The target is the copper chaperone CopZ from Actinomycetota.

Target sequence: MSTTTATTRTVLRAEGFSCPSCVTTIERRLGRLDGVTAVAVRFASARIEVEHDPQRVSVDDLVAAVASVGYAARPA

Starting nanobody, numbered sequentially along the chain: QLQLVESGGGLVQAGGSLRLSCTASGSYASMGWFRQGPGKEREFVAYILDRGGTTYYADSVKGRFTISRDNAKNTLYLQMNSLKSEDTAVYYCAAVSAYYYSGFVWGKGTRVTVSS

All structures and changes in binding described here are computed predictions, not measurements.

Problem 1. With the starting nanobody as the template, what does the mutation p.Tyr56Asn do?

Solution. It is predicted to destabilize the complex. Binder Tyr56 rests against target Asp61 and Ala64, hydrogen-bonding to both the side chain and backbone of Asp61. The variant has no reliable pose, but asparagine is probably too short to replace these contacts.

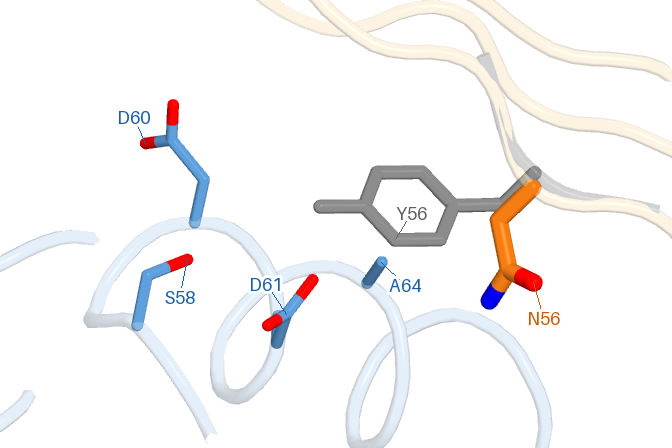
Mutation p.Tyr56Asn overlaid on the template pose, with the old side chain gray, the new one orange, and target Ser58, Asp60, Asp61 and Ala64 blue. Here and below, any dashes link polar atoms that lie close in one sampled model; the text goes by what most predictions agree on, which may be fewer bonds.

Problem 2. How does p.Leu49Lys/p.Gly103Asn fare?

Solution. The predicted effect is negative. Binder Leu49 lies against target Asp60 and Val63, while binder Gly103 grazes target Glu15 and Ala72. Neither replacement can be placed with confidence. Lost nonpolar contact or crowding could be responsible, and this round cannot separate them.

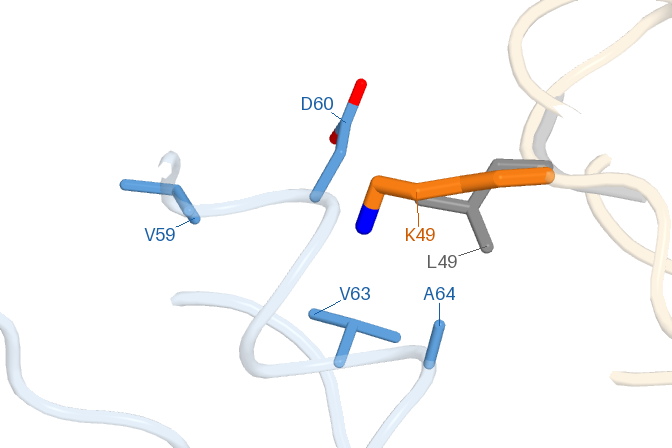
Mutation p.Leu49Lys on the template pose, with target Asp60, Val63 and Ala64.

Problem 3. What follows from p.Leu49Asn/p.Phe104Val?

Solution. The pair is computed to be unfavorable. Binder Phe104 covers target Ala67, Gly70, Tyr71 and Ala72. Valine would presumably cover less, and asparagine makes position 49 polar, but the new contacts are uncertain and neither mutation can be blamed alone.

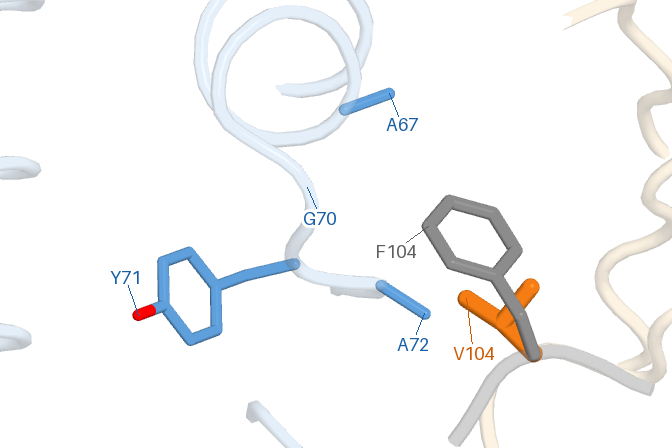
Mutation p.Phe104Val on the template pose, with target Ala67, Gly70, Tyr71 and Ala72.

Problem 4. How does p.Tyr99His compare with the template?

Solution. Predicted binding is essentially unchanged, and the template stays. Either ring only brushes target Arg74, so there seems little to gain or lose.

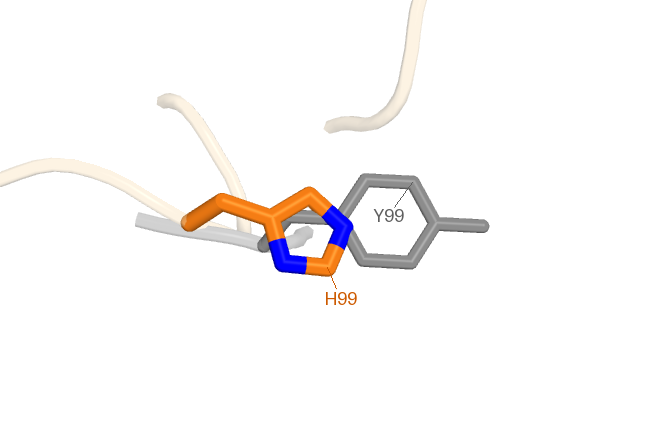
Mutation p.Tyr99His, with no target residue near enough to draw.

Problem 5. What is the effect of p.Asp50His?

Solution. It is computed to be unfavorable. Binder Asp50 has no persistent target contact and the variant's placement is uncertain, so the contacts do not explain this result.

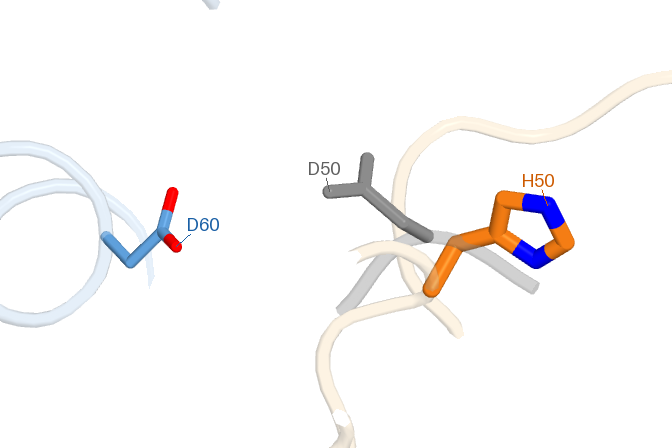
Mutation p.Asp50His, shown with target Asp60.

Problem 6. What happens with p.Phe104Tyr?

Solution. Tyrosine here is predicted to destabilize the complex. It adds only a hydroxyl to the ring that covers target Ala67 and Gly70 through Ala72, yet no dependable pose emerges. This largely nonpolar patch may offer the hydroxyl neither room nor a partner.

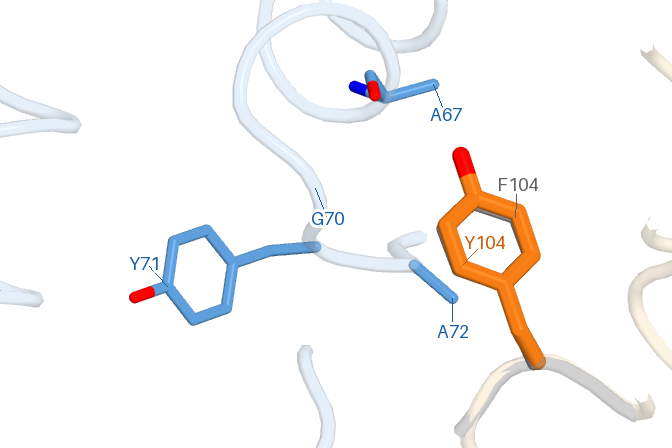
Mutation p.Phe104Tyr on the template pose, with target Ala67, Gly70, Tyr71 and Ala72.

Problem 7. How does the complex respond to p.Leu49Arg?

Solution. The predicted effect is negative. Arginine might seem a natural partner for target Asp60, but it finds no clear placement. Leucine also touches target Val63, suggesting that nonpolar contact matters more here than opposite charge.

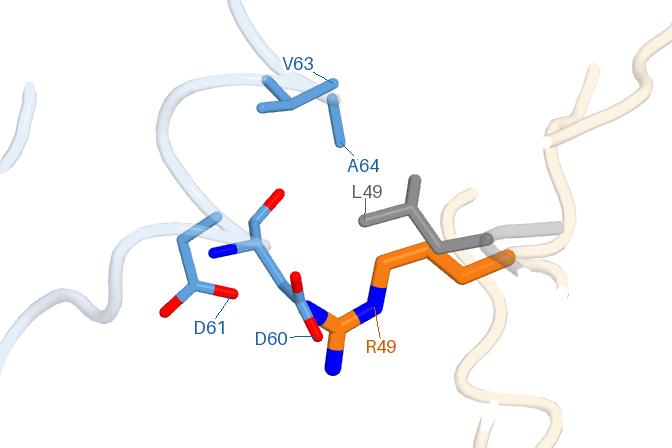
Mutation p.Leu49Arg on the template pose, with target Asp60, Asp61, Val63 and Ala64.

Problem 8. What does p.Ser102Asp do?

Solution. This mutation is computed to be unfavorable. Binder Ser102 lightly touches target Glu15, so aspartate could bring two negative charges together. Without a trustworthy pose, that repulsion remains an inference.

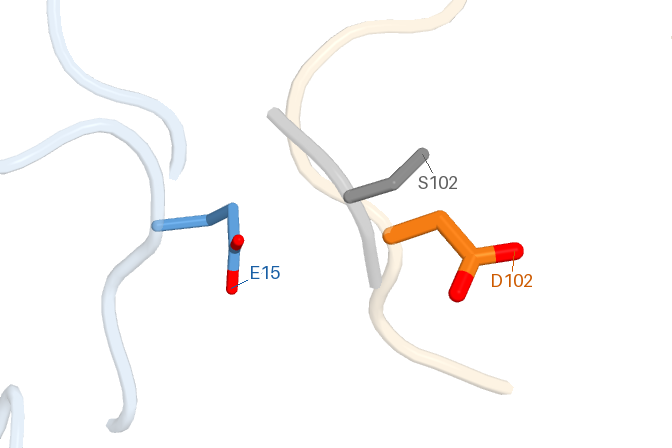
Mutation p.Ser102Asp, shown with target Glu15.

Problem 9. How does p.Tyr101Gly fare?

Solution. It is predicted to destabilize the complex. Binder Tyr101 lies across target Ala14, Glu15 and Arg74. The variant's geometry is unresolved, but glycine has no side chain and probably leaves this strand surface uncovered.

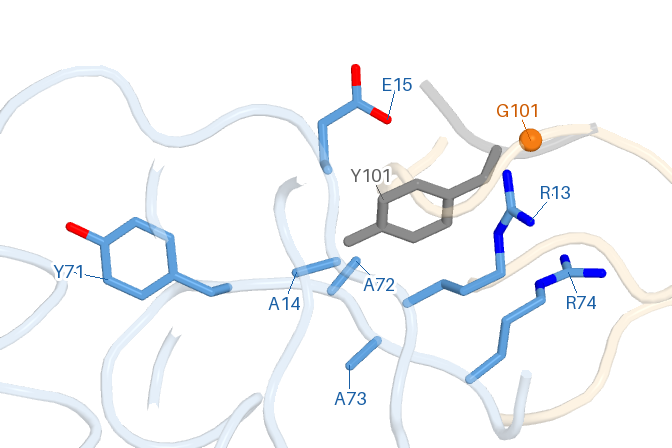
Mutation p.Tyr101Gly, with target Arg13 to Glu15 and Tyr71 to Arg74.

Problem 10. What follows from p.Tyr101Phe?

Solution. The predicted effect is positive, and this variant becomes the template. The ring keeps target Glu15 and Arg74 and, in this model, meets Arg13 in place of Ala14. Phenylalanine plausibly preserves the packing while avoiding the cost of drawing a hydroxyl out of water.

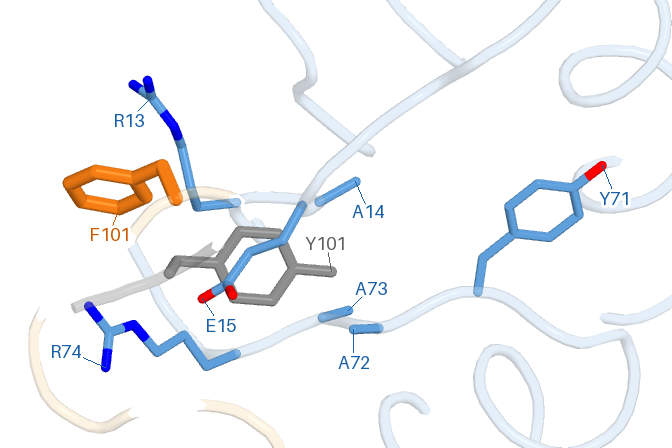
Mutation p.Tyr101Phe, with target Arg13 to Glu15 and Tyr71 to Arg74.

Problem 11. How does p.Phe101Trp/p.Ser102Arg compare with the new template?

Solution. The pair is computed to be unfavorable. Binder Phe101 contacts target Arg13, Glu15 and Arg74, and binder Ser102 skims that glutamate; neither replacement has a well-defined position. Tryptophan may be too bulky, or arginine poorly accommodated, but their effects are not separated.

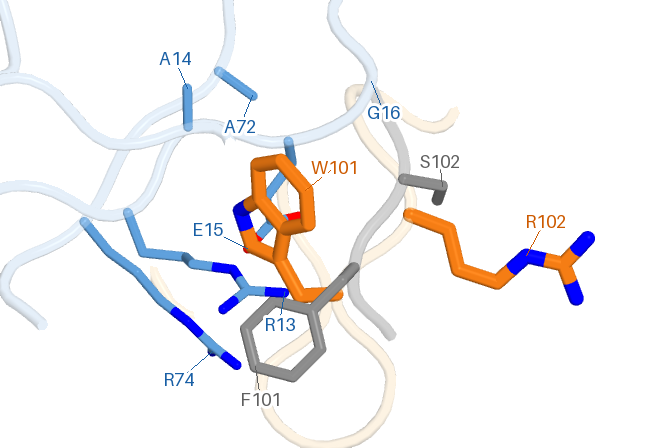
Mutations p.Phe101Trp/p.Ser102Arg on the template pose, with target Arg13 to Gly16, Ala72 and Arg74.

Problem 12. What is the effect of p.Leu49Asp?

Solution. It is predicted to destabilize the complex greatly. In this template, Leu49 sits against target Asp60, Val63 and Ala64. Aspartate cannot be placed reliably, but it likely both sacrifices nonpolar packing and repels Asp60.

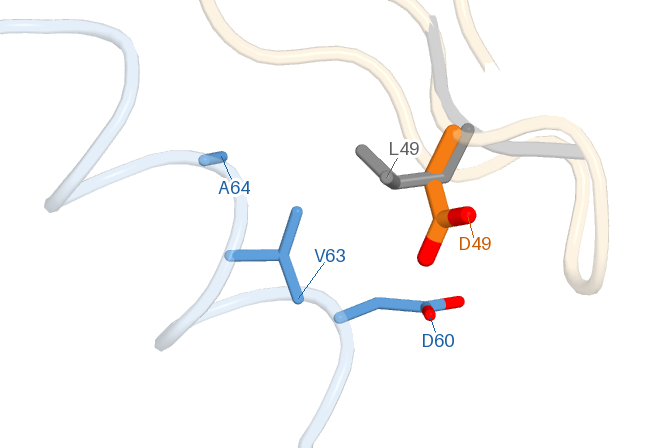
Mutation p.Leu49Asp on the template pose, with target Asp60, Val63 and Ala64.

Problem 13. What happens with p.Thr54Lys/p.Ser97Asp?

Solution. Together they are computed to be favorable, and both enter the template. Binder Thr54 scarcely reaches target Asp60, whereas Lys54 forms a salt bridge with target Asp61. Binder Ser97 has a backbone hydrogen bond to target Arg74, while Asp97 holds no lasting contact. The salt bridge is a plausible source of the gain, but neither mutation is tested alone.

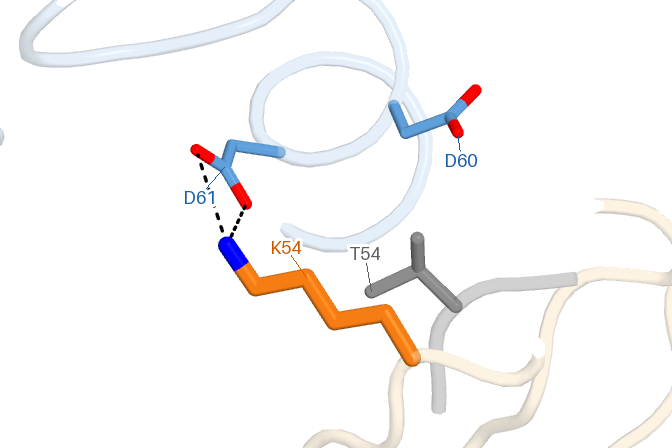
Mutation p.Thr54Lys, shown with target Asp60 and Asp61.

Problem 14. What does p.Phe101Tyr do in this template?

Solution. The predicted effect is negative, so Phe101 stays. Both rings cover target Arg13 to Glu15 and Ala72 to Arg74, and tyrosine even adds hydrogen bonds to the backbone of Glu15, Ala72 and Ala73. These may fail to repay the hydroxyl's lost bonds to water, consistent with round 10.

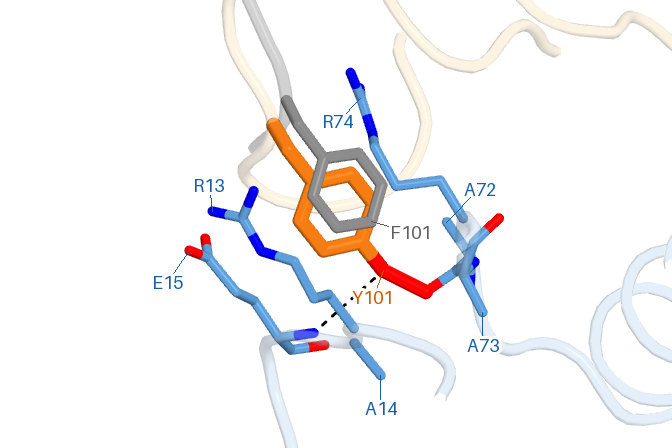
Mutation p.Phe101Tyr, with target Arg13 to Glu15 and Ala72 to Arg74.

Problem 15. How does p.Tyr99Asp/p.Phe101Tyr fare?

Solution. It is computed to be strongly unfavorable. Binder position 99 loses its faint contact with target Arg74, and position 101 retains only target Arg13, Glu15 and Arg74. Elsewhere, binder Tyr47 loses target Ala64. Comparison with round 14 suggests that Asp99 adds to the penalty, at least alongside Tyr101.

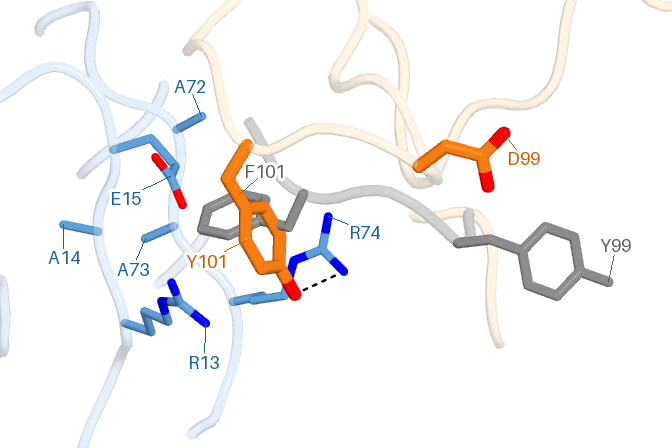
Mutations p.Tyr99Asp/p.Phe101Tyr, with target Arg13 to Glu15 and Ala72 to Arg74.

Problem 16. What follows from p.Leu49Phe?

Solution. It is predicted to stabilize the complex greatly and joins the template. Leucine here touches target Asp60 and Val63; phenylalanine also reaches Ala64, and binder Phe44 gains contact with target Ala67. The larger nonpolar side chain probably fits the helix surface more fully.

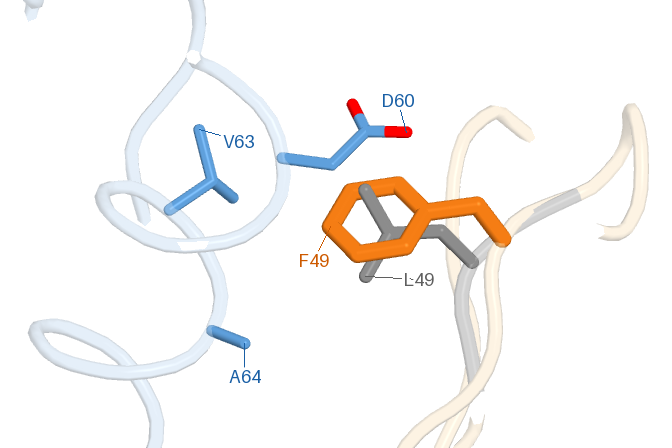
Mutation p.Leu49Phe, shown with target Asp60, Val63 and Ala64.

The best design overall carries p.Leu49Phe/p.Thr54Lys/p.Ser97Asp/p.Tyr101Phe and is predicted to bind far better than the start.

Final sequence: QLQLVESGGGLVQAGGSLRLSCTASGSYASMGWFRQGPGKEREFVAYIFDRGGKTYYADSVKGRFTISRDNAKNTLYLQMNSLKSEDTAVYYCAAVDAYYFSGFVWGKGTRVTVSS

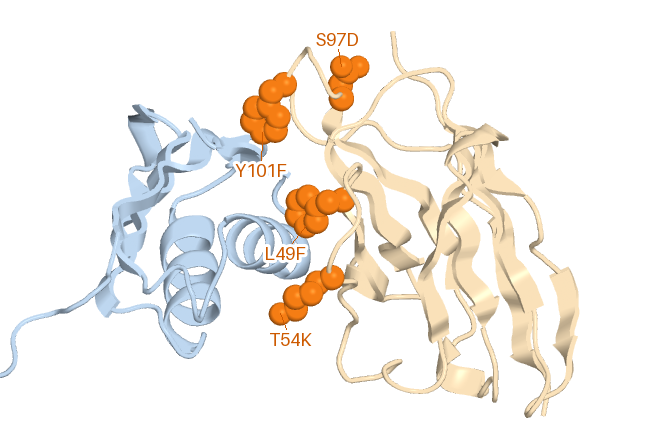
The whole final complex, with the target pale blue, the binder pale orange and side chains that differ from the start as orange spheres.

The predictions favor a binder that covers CopZ with aromatic rings. Binder Phe44, Tyr47, Phe49 and Tyr56 line the target's helical surface from Asp60 to Ser68. Binder Phe104 spans target Ala67, Tyr71 and Ala72, and binder Phe101 covers the strands around target Glu15 and Arg74. Of the residues tried, phenylalanine is preferred at positions 49, 101 and 104.

Polar contacts complete the modelled interface: binder Arg51 and Lys54 form salt bridges with target Asp60 and Asp61 respectively, binder Tyr56 hydrogen-bonds to Asp61, and the backbone of binder Ala98 bonds to target Arg74. The predictions argue against charge at binder position 49, a hydroxyl on the ring at 101 or 104, small replacements at 56 or 101, histidine at 50, and aspartate at 102 and probably 99.